The target is a chitinase from flowering plants (Mesangiospermae).

Target sequence: MVPFAWGYCLVKEVKPTDPPYYGRGPIQLTHMYNYQQAGDALNLDLVNNPDLVSSDPVVAFRTAIWFWMTAQSPKPSCHAVITNQWTPSDDDRSLGRVPGYGMATNIINGKLECGKVNPTDGDNDRVGFYKRYCDMLQIGPGENLDCSNQMYYGN

Starting minibinder sequence: NPQVDKLFILLKFAKEKRGADNPTVQRLEKVLNWVEDQVDKGVISNKQVQIIFEAFKTVLKKYLLPDATNQEIDDFVLSN

Backbone model:
Amino acid sequence: MVPFAWGYCLVKEVKPTDPPYYGRGPIQLTHMYNYQQAGDALNLDLVNNPDLVSSDPVVAFRTAIWFWMTAQSPKPSCHAVITNQWTPSDDDRSLGRVPGYGMATNIINGKLECGKVNPTDGDNDRVGFYKRYCDMLQIGPGENLDCSNQMYYGN
Amino acid sequence: NPQVDKLFILLKFAKEKRGADNPTVQRLEKVLNWVEDQVDKGVISNKQVQIIFEAFKTVLKKYLLPDATNQEIDDFVLSN
């Protein structure tokens, strides 16, 4: 399974549960609260049936779109960031958080990818795929493509 | 909408490889129709379609097109 634009490493729960809610599907949907919220939005019982996110292609696709579109306080949605509908707070700015694809990386997998001296190999690869697909779709990629200068969100 | 058209070109590739009456293809087409409606309504912006394209391609490769390479799929999209 290859996560879409979001690199090549599997996302793991901070504290595993039973059943476990490790990363599944193109966006690597992770943690019970995300499975519950996605399930509620899609009218599916993903808390009791988390494997649907990886076993059913329609559920995999719909949950990836849902996560991208949905704010998860204190994080804005990736959608809001990319469409310039998110304005960083003073705290966000002091932590290096700025609009752009790098902020989407921070929302999805910031603890593993952001705030490094140099971008990770996974982050560089994701930025490369993002640029390629922007070119194919004739959309400008925008600014701030990596998150190396951003502080990640606490768990 | 040219960005949404690219999503339907991905579906066309899957239809050619697996048949238009494949149940997974039909279910995914319903999701693309919903995506198109959300783009028409301004809920999903054109800037977001590249992410939806990547997610859709990832799903197609895993479930319907295990033998297709990224390059084959991309070449099909670019030529259509």

Nothing here is measured in the laboratory: all structures and effects on binding are computational predictions.

In the first round, is it favourable to change the binder's glutamate 54 to phenylalanine and tyrosine 63 to lysine? Both sit on helix 3. Glu54 touches the target's Phe4 and Tyr133 and hydrogen-bonds to its Ala5 backbone, while Tyr63 touches the target's Ser55 and Pro57 and hydrogen-bonds to its Ser54 backbone.

No, the pair is predicted to be highly unfavourable, so the starting design remains the reference, the best design so far. The variant has no reliable modelled placement on the target. Lost hydrogen bonds may contribute, but neither change can be blamed separately.

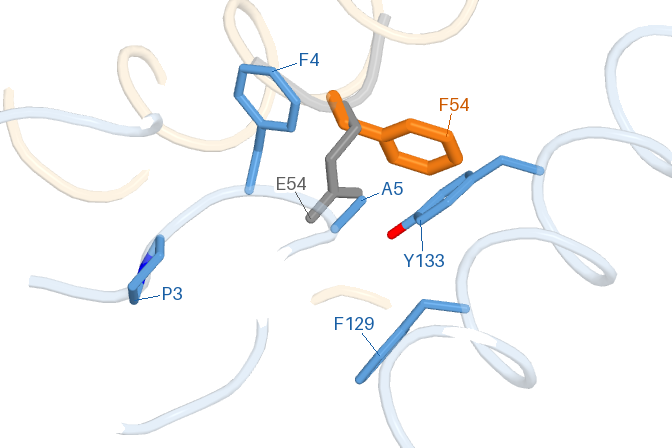
Glutamate 54 to phenylalanine, overlaid on the reference pose, with the old side chain in gray, the new one in orange and target residues including Phe4, Ala5 and Tyr133 in blue. Each close-up shows one of several predicted models, with close polar atoms joined by dashes; the text follows the consensus of the predictions, so the two can differ.

Would a binder changing arginine 27 to alanine and isoleucine 51 to glutamate beat the reference? Arg27, on helix 2, forms a salt bridge with the target's Asp56 and touches its Val58. Ile51, on helix 3, lies against the target's Phe4, Trp68 and Tyr130.

Probably not; it is predicted to fall far short, with no dependable binding arrangement. Removing a salt bridge and placing a charge among aromatic rings could each be costly.

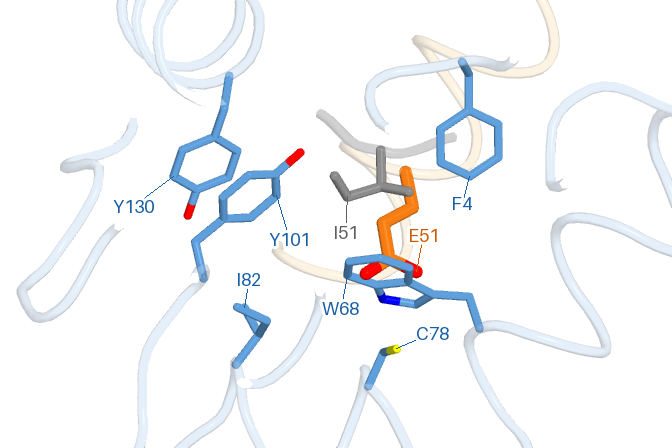
Isoleucine 51 to glutamate, overlaid on the reference pose near the target's Phe4, Trp68, Tyr101 and Tyr130.

Does changing the binder's glutamine 50 to lysine weaken or strengthen binding? Gln50, on helix 3, rests against the target's Tyr130 and Cys134.

It greatly weakens predicted binding, and the binder's position becomes uncertain. This part of the target is largely nonpolar, so it probably offers little compensation for drawing a charged amine out of water.

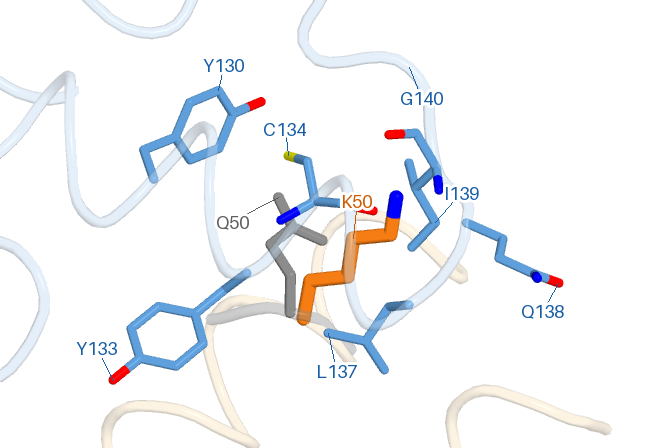
Glutamine 50 to lysine, overlaid on the reference pose near the target's Tyr130, Tyr133, Cys134 and Leu137.

Is valine 31 to tyrosine a favourable change? Val31, on the binder's helix 2, touches the target's Phe61 and Arg62.

No, the prediction is strongly unfavourable, and no trustworthy complex emerges. A likely explanation is that the space between the helices accommodates a compact valine but is too tight for a phenol ring.

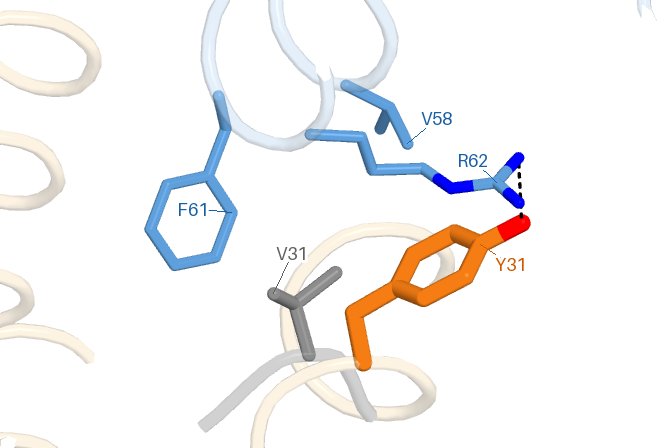
Valine 31 to tyrosine, with the target's Val58, Phe61 and Arg62.

If a variant with arginine 27 to tyrosine and phenylalanine 56 to serine were built, would it bind better than the reference? The binder's Arg27 pairs with the target's Asp56, and its Phe56, on helix 3, meets the target's Phe61.

Probably not; it is expected to do far worse. There is no reliable structure to inspect, but tyrosine cannot supply arginine's positive charge, and serine lacks phenylalanine's broad nonpolar face. Either loss could matter.

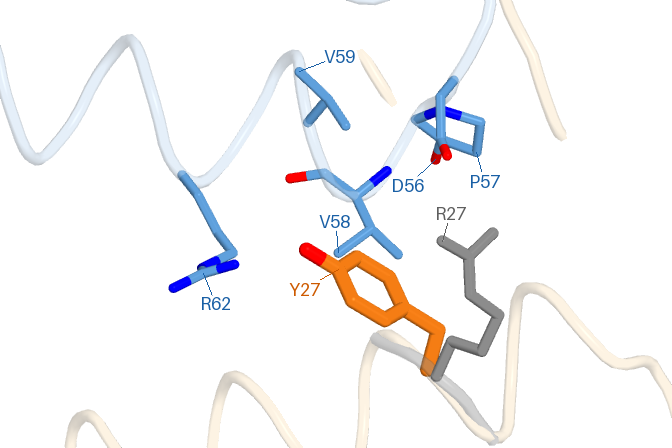
Arginine 27 to tyrosine, overlaid on the reference pose near the target's Asp56, Val58 and Arg62.

Does valine 59 to phenylalanine loosen or tighten binding? The binder's Val59 sits on helix 3, against the target's Pro57 and Phe61.

Computed binding is much looser, and the binder cannot be placed with confidence. Both side chains are hydrophobic, which points to size or shape: the ring probably needs more room than this site offers.

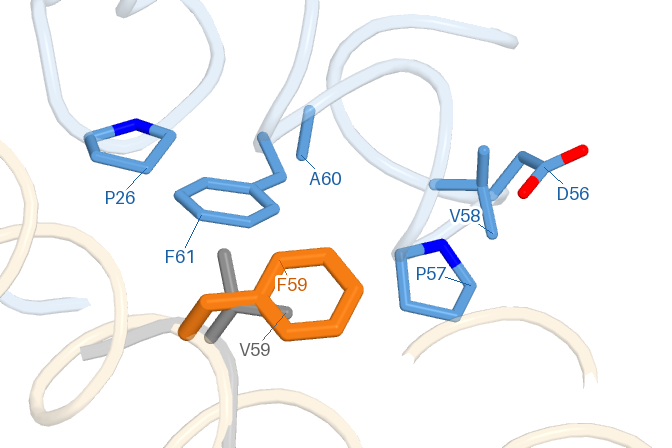
Valine 59 to phenylalanine, overlaid on the reference pose near the target's Pro26, Pro57, Ala60 and Phe61.

Is it favourable to combine lysine 6 to tryptophan with aspartate 74 to isoleucine? Lys6, on the binder's helix 1, touches the target's Leu137. Asp74, on helix 4, forms a salt bridge with the target's Arg132 and touches its Met136.

No, the combination is predicted to be unfavourable. Trp6 reaches the target's Tyr133 and Met136, but Ile74 finds no lasting partner. The binder's Gln3 also loses its hydrogen bond to the target's Leu137 and its contact with Ile139, and the binder's Leu28 leaves the target's Phe61. These losses, with that of the salt bridge, may outweigh the new packing.

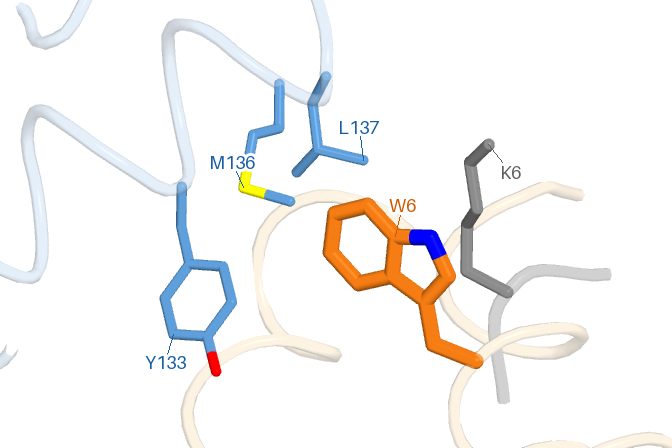
Lysine 6 to tryptophan, with the target's Tyr133, Met136 and Leu137.

Would glutamine 3 to leucine, together with tyrosine 63 to lysine, improve on the reference? The binder's Gln3, on helix 1, touches the target's Leu137 and Ile139 and hydrogen-bonds to the Leu137 backbone. Its Tyr63 bonds to the target's Ser54 backbone and rests on Pro57.

Probably not; the prediction puts it far behind, without a settled placement. Both rounds containing Lys63 fare badly, which casts suspicion on that change, although neither tests it alone.

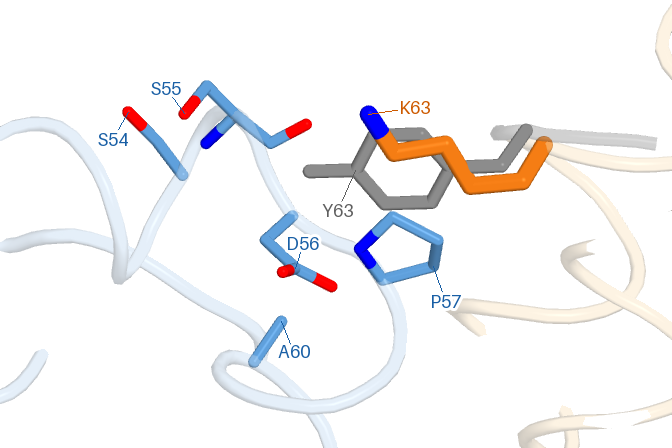
Tyrosine 63 to lysine, overlaid on the reference pose near the target's Ser54, Ser55 and Pro57.

Does isoleucine 51 to aspartate, by itself, weaken or strengthen binding? The binder's Ile51 nestles among the target's Phe4, Trp68 and Tyr130.

It weakens modelled binding sharply, leaving no credible arrangement of the complex. A short, charged side chain probably both underfills this aromatic pocket and pays heavily for leaving water. The same charge penalty could apply to the earlier glutamate.

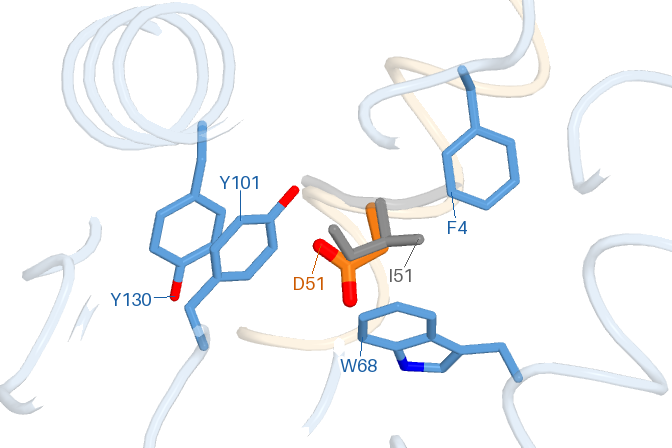
Isoleucine 51 to aspartate, overlaid on the reference pose near the target's Phe4, Trp68, Tyr101 and Tyr130.

Are phenylalanine 56 to methionine and tyrosine 63 to threonine favourable together? The binder's Phe56 contacts the target's Phe61, while its Tyr63 engages the target's Ser54, Ser55 and Pro57.

No, they are predicted to be very unfavourable, and the binding geometry is unresolved. Methionine may be a poor substitute for a rigid ring, and threonine is probably too short to reach tyrosine's partners. Their shares of the loss are unknown.

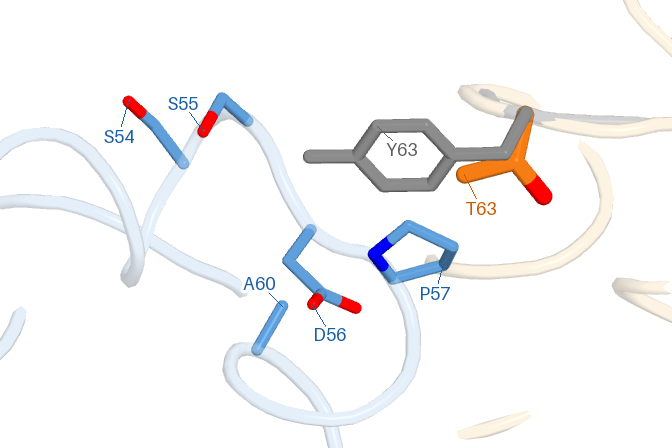
Tyrosine 63 to threonine, overlaid on the reference pose near the target's Ser54, Ser55 and Pro57.

Assuming a binder with glutamine 48 to valine and leucine 78 to tryptophan were built, would it beat the reference? Gln48, on helix 3, hydrogen-bonds to the target's Trp68 and touches its His79, Ile82 and Thr83. Leu78, on helix 4, rests on the target's Met136.

Most likely, yes. Predicted binding improves, and both changes carry forward into a new reference. Val48 sits against the target's His79 and Ile82, and Trp78 keeps the contact with Met136. The bond to Trp68 is gone, as are the binder's Glu54 bond to the target's Ala5 and its Lys57 packing against the target's Tyr133. A compact nonpolar fit at 48, a broader surface at 78, or both may more than compensate.

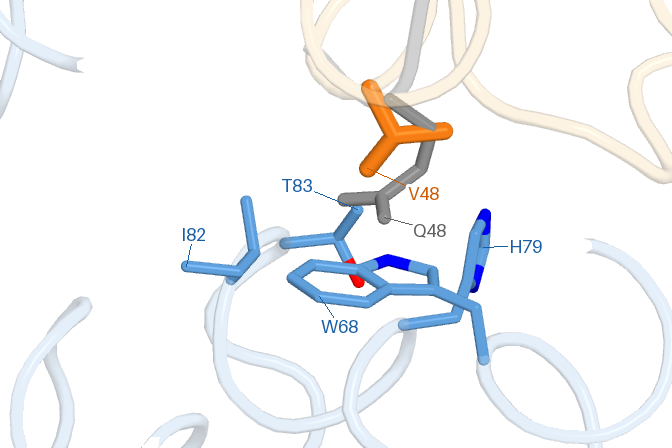
Glutamine 48 to valine, with the target's Trp68, His79, Ile82 and Thr83.

Is binding weaker or stronger with threonine 24 to glutamate and valine 59 to tyrosine? Thr24, on the binder's helix 2, touches the target's Pro57. In the current reference, Val59 touches the target's Pro57, Ala60 and Phe61.

It is predicted to be far weaker, with no convincing placement. Tyrosine may crowd the site, as phenylalanine seems to, while Glu24 could add repulsion from the target's nearby Asp56.

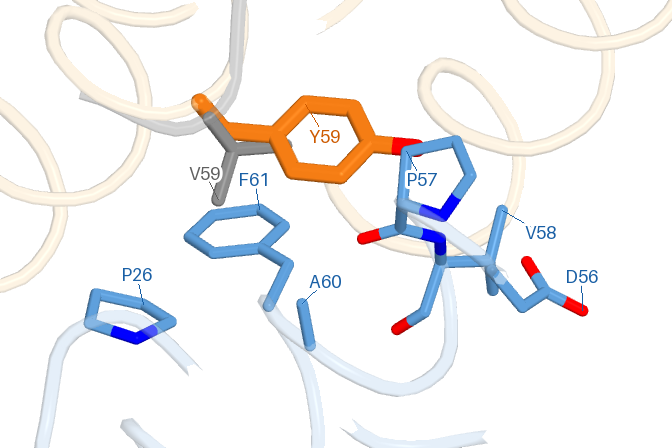
Valine 59 to tyrosine, overlaid on the reference pose near the target's Pro26, Pro57, Ala60 and Phe61.

Is valine 59 to isoleucine favourable at that same binder position, facing the target's Pro57, Ala60 and Phe61?

It is about neutral in the prediction, so the reference keeps valine. Ile59 retains those partners and reaches the target's Pro26. Elsewhere, the binder's Ile51 trades the target's Phe4 for Trp6, while the binder's Glu54 and Leu28 lose touch with the target's Phe4 and Phe61, respectively. An extra carbon appears to fit without bringing a net benefit.

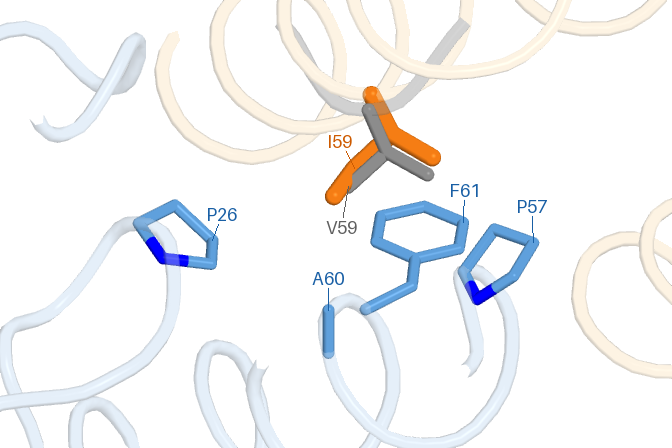
Valine 59 to isoleucine, with the target's Pro26, Pro57, Ala60 and Phe61.

Would changing valine 48 to methionine give a better binder than the reference? Val48 lies against the target's His79 and Ile82.

Probably not; it is computed to fall short. Met48 touches the target's Trp68 and His79. The binder's Ile51 gains contact with the target's Ile82, and the binder's Ile52 and Ala55 with Trp68. These gains do not explain the decline, though holding a long, flexible side chain in place may carry a cost.

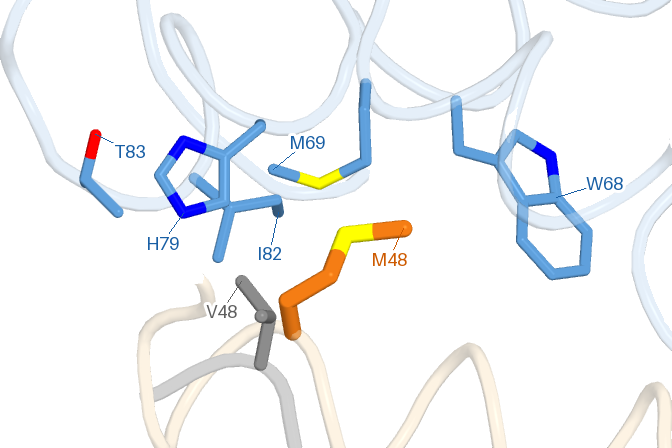
Valine 48 to methionine, with the target's Trp68, Met69, His79 and Ile82.

Does valine 59 to serine weaken or strengthen binding? The binder's Val59 presents its methyl groups to the target's Pro57, Ala60 and Phe61.

It weakens predicted binding. Ser59 only grazes those residues and the target's Pro26. The binder's Thr58 and Tyr63 pick up the target's Pro26 and Ser55, respectively, while the binder's Leu28 loses Phe61. Serine is probably too small and polar for a site that seems to suit medium-sized aliphatic groups.

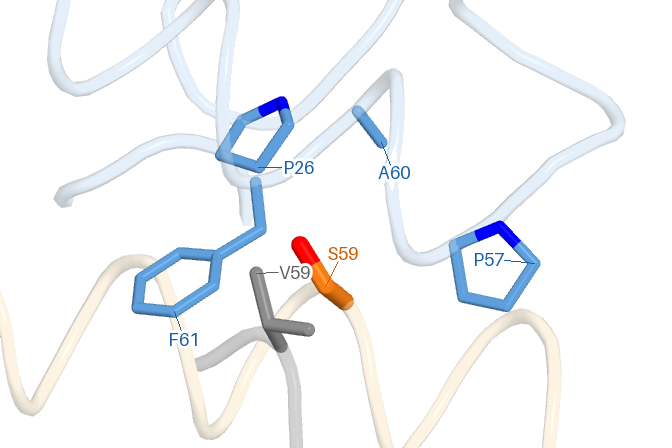
Valine 59 to serine, with the target's Pro26, Pro57, Ala60 and Phe61.

Is isoleucine 51 to leucine a favourable change where the binder meets the target's Phe4, Trp68 and Tyr130?

No, it is modelled as unfavourable. Leu51 keeps Trp68 and reaches the target's Trp6, but no longer touches Phe4 or Tyr130. Farther away, the binder's Tyr63 gains the target's Ser55. Leucine and isoleucine are the same size, so the pocket apparently cares where the side chain branches.

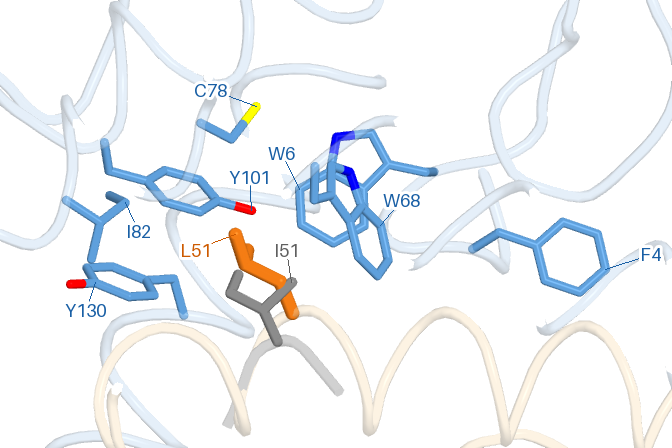
Isoleucine 51 to leucine, with the target's Phe4, Trp6, Trp68 and Tyr130.

If the binder were made with glutamine 3 to tyrosine, would it outdo the reference? Gln3 touches the target's Leu137 and hydrogen-bonds to its backbone.

Probably not; the two are predicted to be about even, and glutamine stays. Tyr3 gives up the hydrogen bond and lies against the target's Leu137 and Ile139. The added nonpolar contact may roughly repay the lost bond.

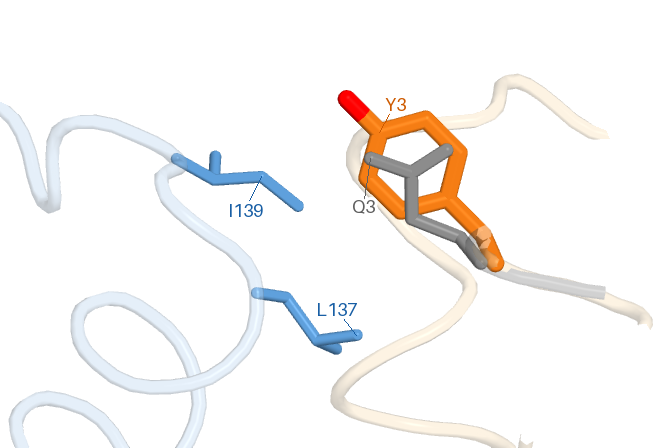
Glutamine 3 to tyrosine, with the target's Leu137 and Ile139.

Does glutamine 50 to valine weaken or strengthen binding? In the reference, the binder's Gln50 touches the target's Tyr130, Tyr133 and Cys134.

It strengthens predicted binding, and this variant becomes the reference. Val50 keeps those partners and adds the target's Leu137 and Ile139. The binder's Ile51 shifts from the target's Phe4 to Trp6 and Tyr101, and the binder's Lys57 again lies against Tyr133. A compact hydrophobic group probably matches this nonpolar patch better than an amide, which also fits the poor result with charged lysine.

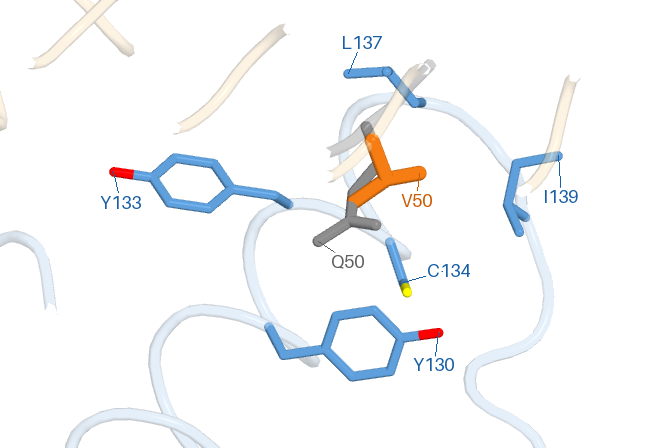
Glutamine 50 to valine, with the target's Tyr130, Tyr133, Cys134, Leu137 and Ile139.

Is phenylalanine 56 to valine favourable, given that the binder's Phe56 rests against the target's Phe61?

No, it is expected to be unfavourable. Val56 still touches Phe61, but the binder's Leu28 and Leu32 lose that ring as its Val35 gains it. The binder's Val31 trades the target's Arg62 for Val58, and the binder's Phe53 gains the target's Met136. The large ring at 56 may help organise the hydrophobic cluster around Phe61.

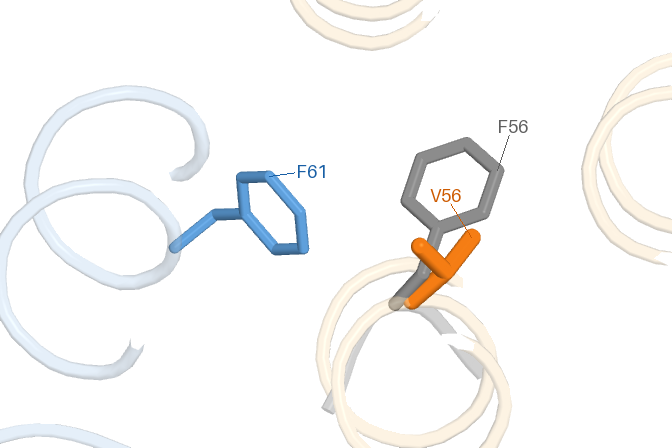
Phenylalanine 56 to valine, with the target's Phe61.

Which design comes out best overall? It is the one combining glutamine 48 to valine, glutamine 50 to valine and leucine 78 to tryptophan. It is predicted to bind far better than the starting design, and its interface is modelled with confidence.

Final sequence: NPQVDKLFILLKFAKEKRGADNPTVQRLEKVLNWVEDQVDKGVISNKVVVIIFEAFKTVLKKYLLPDATNQEIDDFVWSN

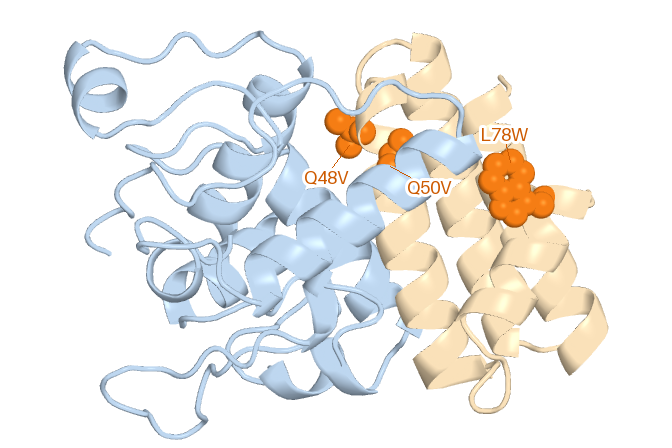
The final complex, with the target in pale blue, the binder in pale orange and the side chains that differ from the start as orange spheres.

What, then, does this target want from a binder? The predictions favour a closely fitted hydrophobic face on helix 3. Valine at binder position 50 suits the patch around the target's Tyr130, Cys134 and Leu137, and isoleucine at 51 suits its aromatic pocket of Trp6, Trp68, Tyr101 and Tyr130. Around the target's Phe61, the preferred binder residues are phenylalanine at 56, valine at 31, and valine or isoleucine at 59.

Toward the edges, the binder's Val48 and Trp78 are favoured as a pair, meeting the target's His79 and Met136, while position 3 accepts glutamine or tyrosine. The predictions also support keeping the binder's Tyr63 and the salt bridges from its Arg27 and Asp74 to the target's Asp56 and Arg132, although that evidence comes only from combined changes.

They disfavour lysine at binder position 50, acidic side chains or leucine at 51, aromatic rings at 31 or 59, methionine in place of Val48, and smaller side chains at 56 or 59. In these models, a nonpolar side chain also needs the size and shape that its site can hold.